# Side-chain replacements in a nanobody designed against an acyl dehydratase

The target was an acyl dehydratase from Gammaproteobacteria.

Target sequence: MKTVKISIDDIFIGMEVSSKRVITESDINDFAKLSGDTNPIHLDENYAKNSRYRKKIAHGLLSASFFSALFGTKLPGTGCVYTSQSLKFKRPIYVGDEVNTYIKVKSIDKKTNKIIFITQCIVNSKIAIDGEAEILIP

Starting nanobody (numbered sequentially, not by an antibody scheme): QVQLQESGGGLVQPGGSLRLSCAASGSISDDYYMGWYRQPPGKQREWVATIGKKDKLFYADSVKGRFAISRDNAKNTVYLQMNDLKPEDTAVYYCNAQNDKSDSWGQGTQVTVSS

In silico complex, binder last:
Amino acid sequence: MKTVKISIDDIFIGMEVSSKRVITESDINDFAKLSGDTNPIHLDENYAKNSRYRKKIAHGLLSASFFSALFGTKLPGTGCVYTSQSLKFKRPIYVGDEVNTYIKVKSIDKKTNKIIFITQCIVNSKIAIDGEAEILIP
Amino acid sequence: QVQLQESGGGLVQPGGSLRLSCAASGSISDDYYMGWYRQPPGKQREWVATIGKKDKLFYADSVKGRFAISRDNAKNTVYLQMNDLKPEDTAVYYCNAQNDKSDSWGQGTQVTVSS
Repeated sequence: MKTVKISIDDIFIGMEVSSKRVITESDINDFAKLSGDTNPIHLDENYAKNSRYRKKIAHGLLSASFFSALFGTKLPGTGCVYTSQSLKFKRPIYVGDEVNTYIKVKSIDKKTNKIIFITQCIVNSKIAIDGEAEILIP
Repeated sequence: QVQLQESGGGLVQPGGSLRLSCAASGSISDDYYMGWYRQPPGKQREWVATIGKKDKLFYADSVKGRFAISRDNAKNTVYLQMNDLKPEDTAVYYCNAQNDKSDSWGQGTQVTVSS
């Protein structure tokens, strides 16, 4: 398996990476099984139809997990430690939506080897998930 | 404190090319990451390309293979060669100089890609 590891000396403010992923019903079912989050808003079509969302929605944390993939595989890559994450779930994400996931360096503290990232999931050109993460490069 | 002045923006057709220049008022050699950022209409500013220490080159995925960043230390100037331009490259392009102690921005230059 090819690994990426970026030195803190090569990281700069505004540096970003991204990914795109279409959310499938299988993804939602797998996440419900793995997490135990079987809330019918995610799994039951009749329940969701009568909700404010009108359709089943993906777990917010399923989509937020895509940040972790970017940290661990692209920026900084192998060896980083994901120490904190704030999240605001601004818009629902539905089956078939293409989630554009971004992480962007906001600040770097070379005394502590900690980096603050802006983390966003964007669907249909609107922010669906917004937040910040702290990453340590030991 | 480094002061930055961009130039070279304009109107271009899809598939065309532009070269942006960023003139700096002080030394921009070894100590700085020099970069280009852009703000598309109605969107947040996004990173485009950076030339860092030891002239390491970094590019956003959306511009790899189409854009090339370079610098001329004798002229204190950084360039962004933009080829195969697409409508989604339309934005105000900003030059940035940063190191551990400072973060300087230019005023921006407009690039518009349309037929």

All structures and effects on binding described here were predicted computationally, and none was measured in the laboratory.

## CDR contacts with target D9, D10, F12 and K110

In round 1, K56I in the binder's CDR2 was predicted to lower affinity relative to the starting design. K56 had lain against target D10 and formed a salt bridge with it, whereas the variant could not be placed on the target with confidence. Isoleucine has no charge to offer a carboxylate, so the lost ion pair was a likely cause. The starting design remained the running best.

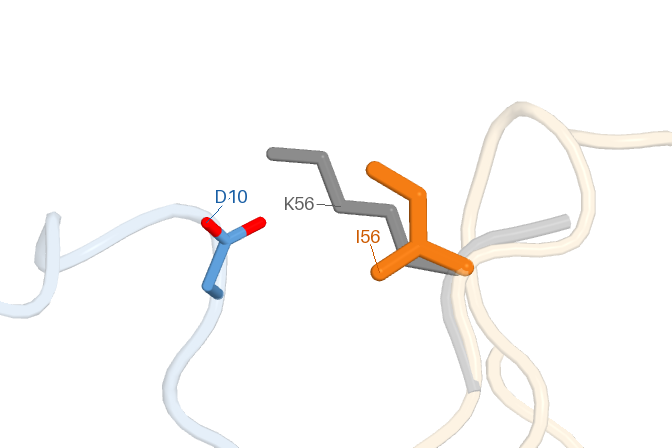
K56I near target D10, with the variant laid onto the earlier design's pose, the old side chain in gray, the new one in orange and the target residue in blue. Here and below, any dashes link polar atoms that lie close in one sampled model; a bond that most other predictions lack is treated as absent in the text.

In round 2, F58L in CDR2 moved modelled binding downward from the running best. The F58 ring had rested on target D10, F12 and M15, and no reliable binding mode emerged with leucine. A smaller, aliphatic side chain may have covered this patch too poorly.

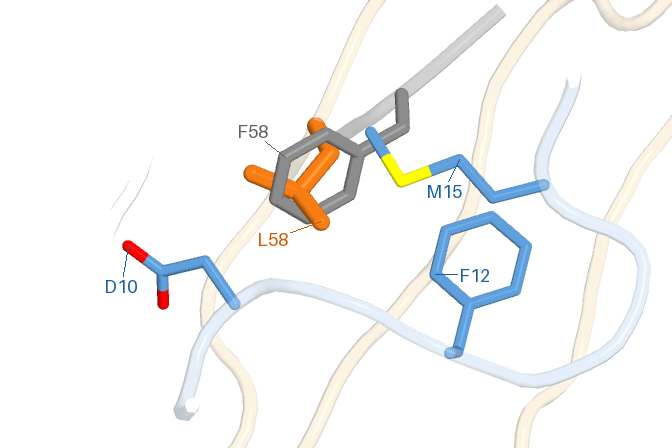
F58L beside target D10, F12 and M15.

In round 3, the CDR1 variant Y33I looked neither better nor worse than the running best in the prediction. Y33 had made a hydrogen bond to the backbone of target D9 and contacted target F12, while isoleucine kept only the F12 contact. The hydrogen bond therefore seemed dispensable. The replacement was not kept.

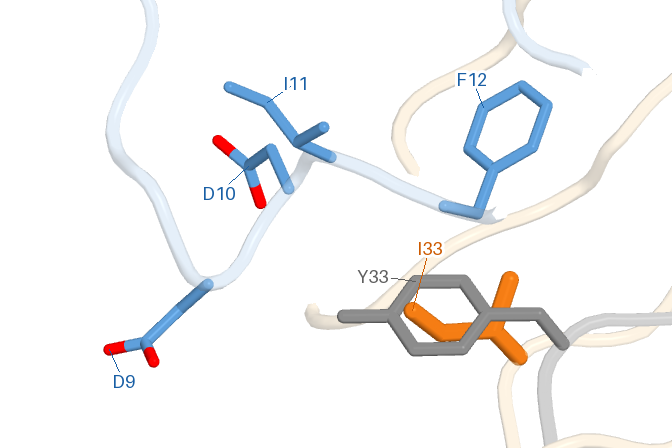
Y33I with target D9, D10, I11 and F12.

In round 4, with D100N in CDR3, the binder's hold on the target was predicted to loosen. D100 had formed a salt bridge with target K110, and the variant's placement was uncertain. Because asparagine is close to aspartate in size but neutral, the result pointed to a role for the charge.

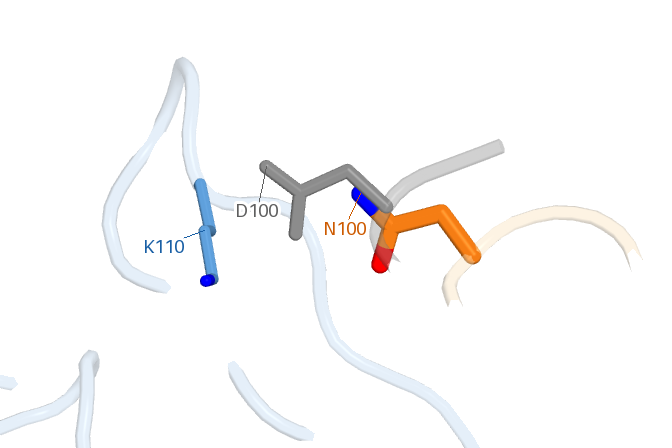
D100N near target K110.

In round 5, computed binding after F58W was weaker. The phenylalanine contacts with target D10, F12 and M15 gave way to a complex too uncertain to interpret. The larger indole might have been harder to accommodate in this design, but no contacts were available to support that idea.

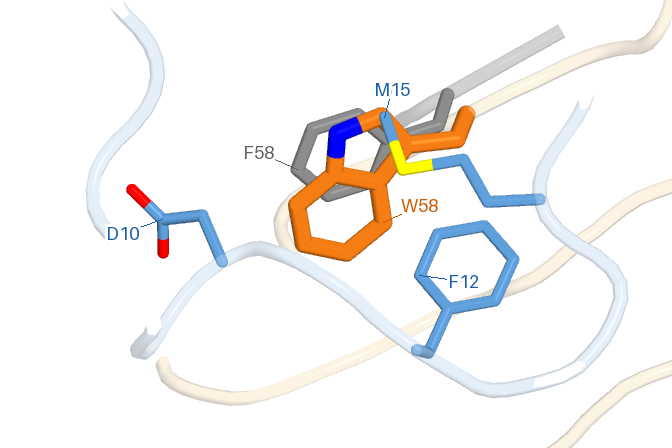
F58W alongside target D10, F12 and M15.

In round 6, Y33R in the binder was expected to leave affinity intact. Like tyrosine, arginine hydrogen-bonded to the backbone of target D9 and lay against target F12, although it also brought a positive charge close to target K110. Any repulsion was apparently small or offset, and the running best was unchanged.

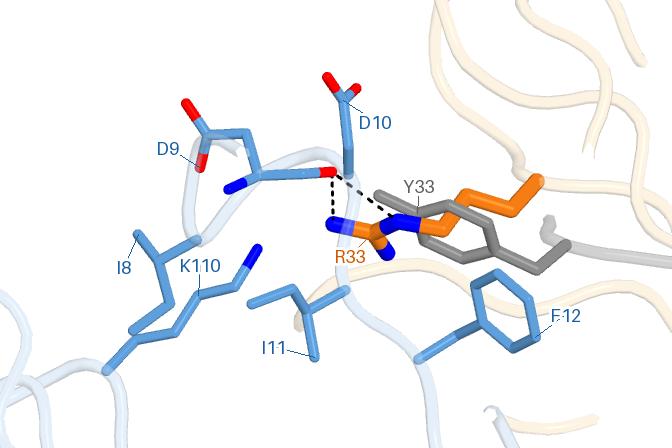
Y33R among target I8, D9, D10, I11, F12 and K110.

## Around target F12 and I13

In round 7, T50A in CDR2 moved predicted binding neither up nor down. Alanine touched target F12, as threonine had. Elsewhere, binder Y33 gained packing against target D9 and D10 and a hydrogen bond to target K110, while binder framework residue W47 lost contact with target E16. These shifts may have balanced one another, and threonine was retained.

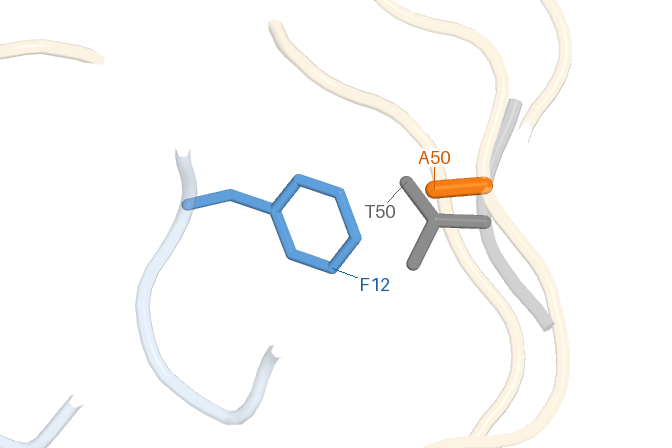
T50A next to target F12.

In round 8, the CDR3 variant Q98D was modelled as a worse binder than the running best. Q98 had packed against target I13 and hydrogen-bonded to its backbone, but aspartate yielded no dependable arrangement of the two proteins. Being shorter, charged and without an amide donor, it probably could not stand in for glutamine.

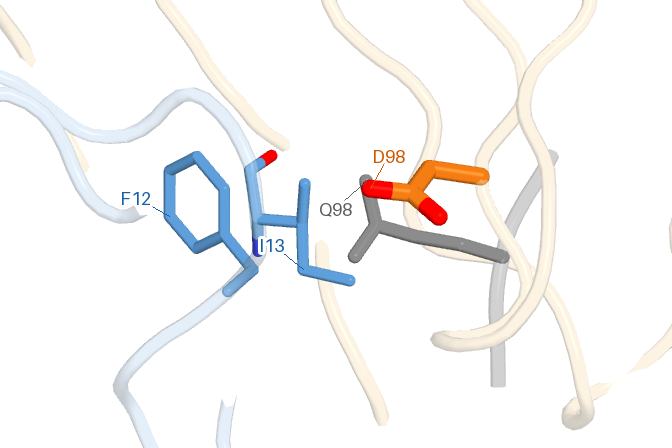
Q98D beside target F12 and I13.

In round 9, with D103F in CDR3, the binder's hold was predicted to tighten greatly. D103 had made no consistent contact with the target, whereas phenylalanine settled against target I13. Covering this aliphatic side chain with a ring plausibly buried nonpolar surface that aspartate had left unused. The D103F variant became the running best and the basis for the next round.

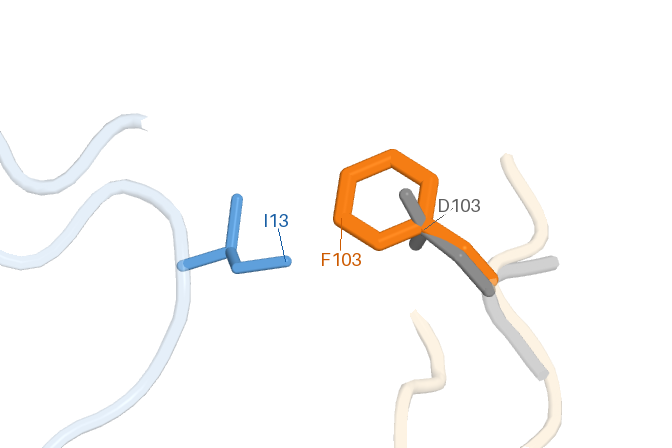
D103F near target I13.

## CDR3 and the other binder loops

In round 10, predicted binding after D100S was much weaker. The salt bridge to target K110 disappeared, and serine made no lasting target contact in its place. Binder framework residue Y37 also lost its packing against target G14. As with asparagine, removal of the negative charge was the likely cause.

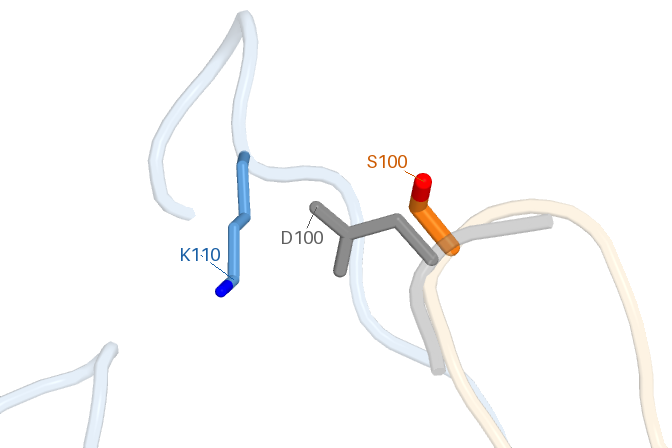
D100S with target K110.

In round 11, I28V in the binder's CDR1 was expected to leave affinity unchanged. Neither residue engaged the target consistently, so removing a methyl group there presumably mattered little to the interface. The replacement was not carried forward.

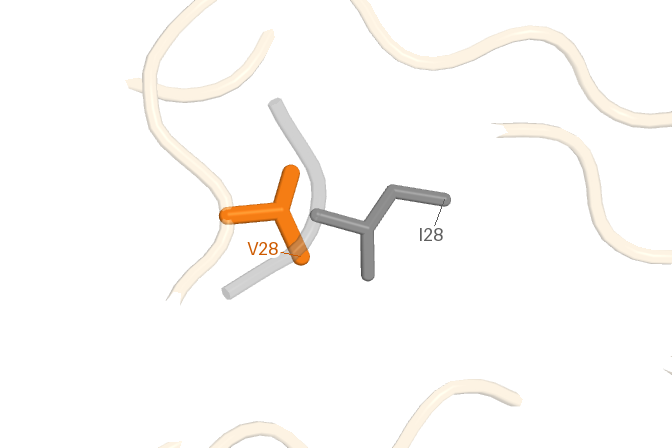
I28V, with no target residue close enough to be drawn.

In round 12, F58W, now in the presence of F103, moved modelled binding neither up nor down and was not adopted. Tryptophan kept the contacts with target F12 and M15 but not D10. Packing was also lost between binder Y37 and target G14, and between binder K56 and target D10. The contrast with round 5 suggested that F103 made the interface more tolerant, although the contacts did not show how.

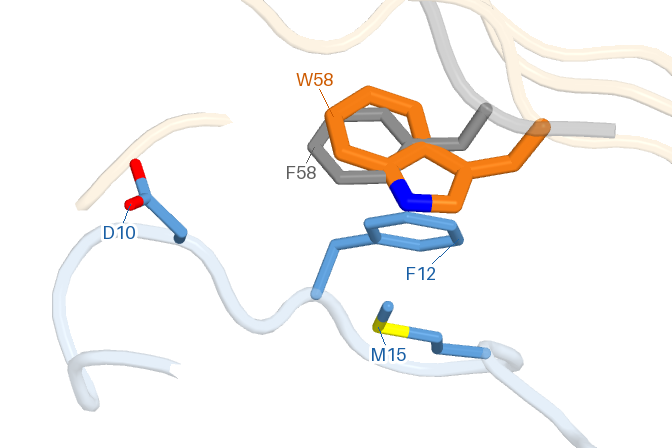
F58W with target D10, F12 and M15.

In round 13, the F103E variant looked like a worse binder than the running best in the prediction. The ring's contact with target I13 was lost, and glutamate found no stable partner. Both acidic residues examined at this position had thus failed to engage the target, consistent with a preference for a nonpolar side chain.

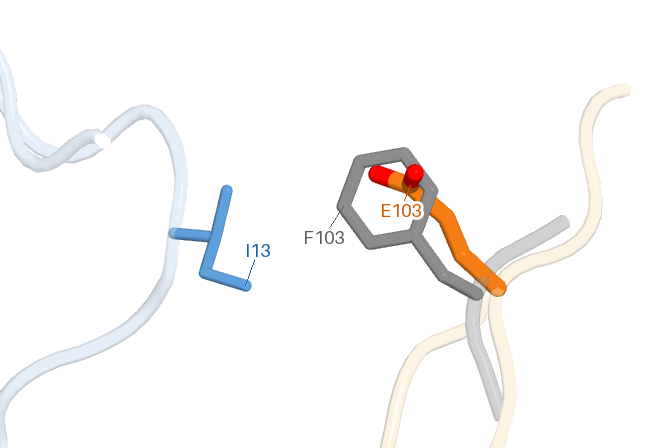
F103E beside target I13.

## CDR3 opposite target I13 and K110

In round 14, with Q98F, the binder's hold was predicted to loosen sharply. Glutamine had supplied both packing and a backbone hydrogen bond at target I13, and the variant could not be positioned reliably. Phenylalanine has no side-chain group for that hydrogen bond and may also have been too bulky.

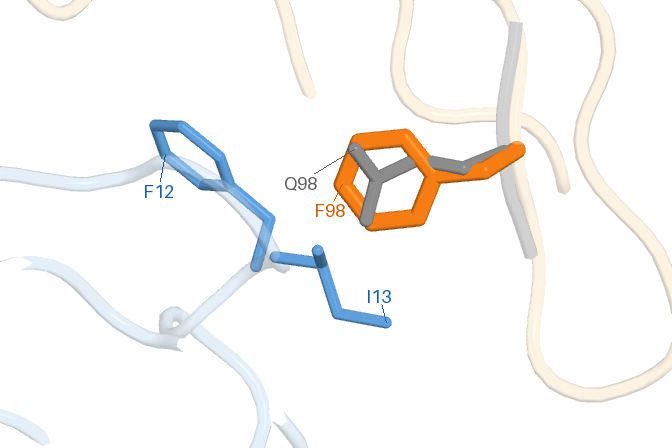
Q98F near target F12 and I13, with the variant laid onto the earlier design's pose.

In round 15, computed binding after Q98Y was much weaker. Again, no trustworthy complex was obtained once the glutamine facing target I13 was gone, so adding a hydroxyl to the ring brought no rescue. Together with the aspartate and phenylalanine results, this suggested that the site needed an amide with the reach and slender shape of glutamine.

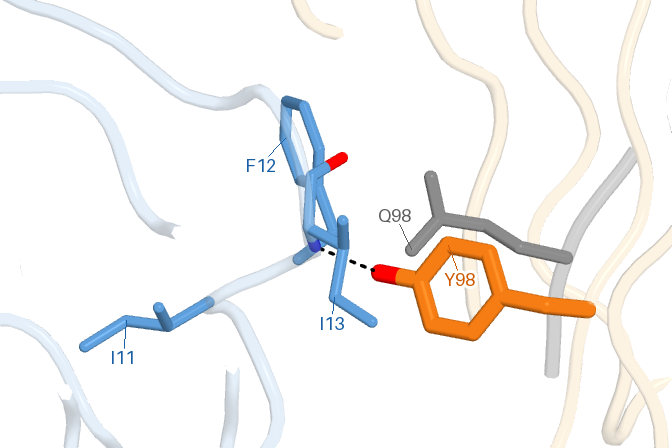
Q98Y with target I11, F12 and I13.

In round 16, D100Q in the binder was expected to lower affinity. Glutamine still reached target K110 and lay against it, but it could not form the salt bridge that aspartate had made. Contact alone seemed a poor substitute for complementary charge, and the running best continued to carry only D103F.

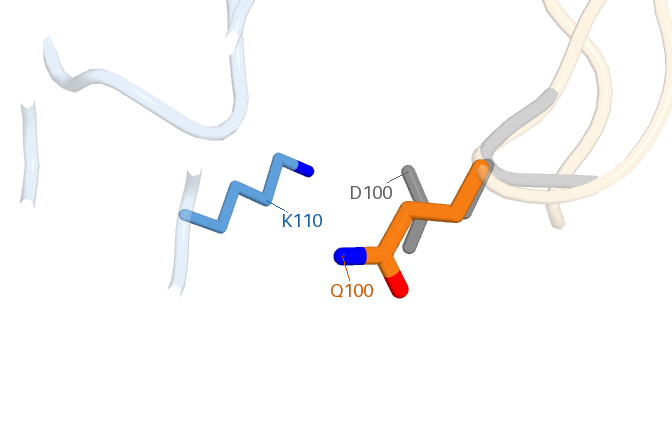
D100Q next to target K110.

## CDR1 and CDR2 around target F12

In round 17, Y33F moved predicted binding upward from the running best. Removing the hydroxyl ended the hydrogen bond to the backbone of target D9, while the ring stayed on target F12 and also met target D10. Binder D100 gained packing against target K110, and binder Y37 lost its packing against target G14. Since isoleucine and arginine had brought no gain, albeit in the starting design, the benefit may have come from a ring that seated better without its hydroxyl. Y33F was kept, making Y33F+D103F the running best.

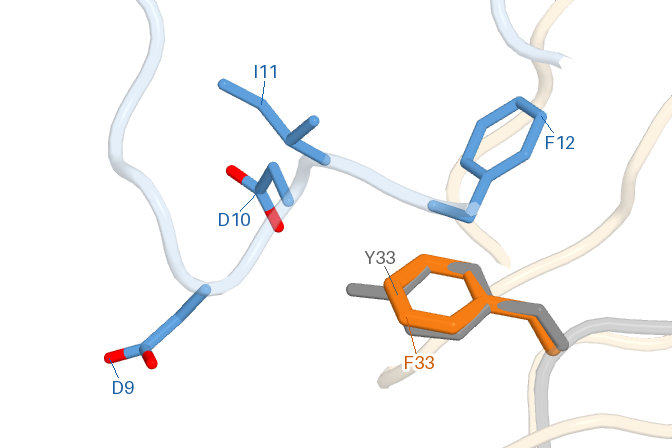
Y33F among target D9, D10, I11 and F12.

In round 18, the F58W variant of this design was modelled as neither a better nor a worse binder than the running best. F58 here touched target F12 and M15, and tryptophan kept these contacts while also reaching target D10. The close approach of binder K53 to the like-charged target K110 disappeared as well. These seemingly favorable changes did not explain the neutral result, and F58 was retained.

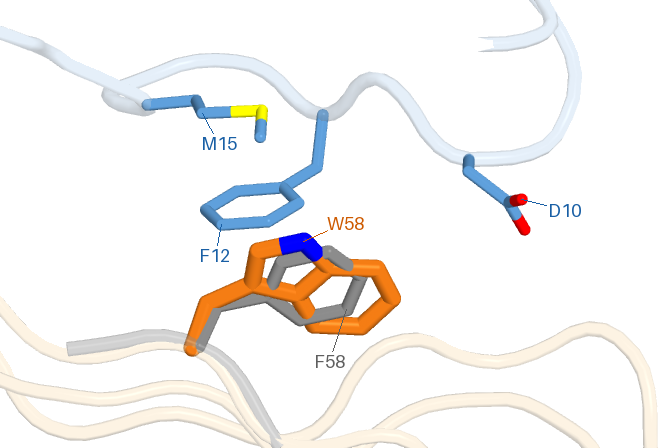
F58W near target D10, F12 and M15.

## The interface as a whole

The best design overall was Y33F+D103F. It was predicted to bind far better than the starting nanobody, and its interface was modelled with moderate confidence.

Final sequence: QVQLQESGGGLVQPGGSLRLSCAASGSISDDYFMGWYRQPPGKQREWVATIGKKDKLFYADSVKGRFAISRDNAKNTVYLQMNDLKPEDTAVYYCNAQNDKSFSWGQGTQVTVSS

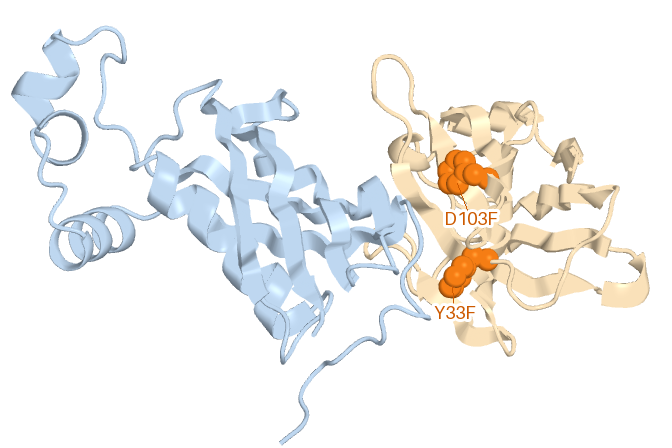
The whole final complex, with the target in pale blue, the binder in pale orange and the side chains changed by Y33F+D103F as orange spheres.

The predictions favored a binder that covered the hydrophobic target loop residues F12 and I13, and the adjoining strand, with aromatic side chains. Phenylalanine at binder position 103, against target I13, gave the largest gain, and phenylalanine at position 33, against target D10 and F12, added to it. Binder position 58 was most consistently served by phenylalanine over target F12 and M15, with tryptophan tolerated only in designs carrying F103. The binder framework also took part, through W47 across target F12, G14, M15 and E16 and through a hydrogen bond from Y37 to the backbone of target I13, although neither position was varied.

Around this nonpolar patch, the predictions favored specific polar partners on the binder: glutamine at 98 for the backbone of target I13, aspartate at 100 for target K110 and, on the evidence of a single replacement, lysine at 56 for target D10. Slightly smaller side chains at binder positions 28 and 50 made little difference. The choices to avoid, as modelled, were removing the charge at 56 or 100, placing leucine at 58, placing an acidic residue at 103, and exchanging the glutamine at 98 for aspartate or an aromatic ring.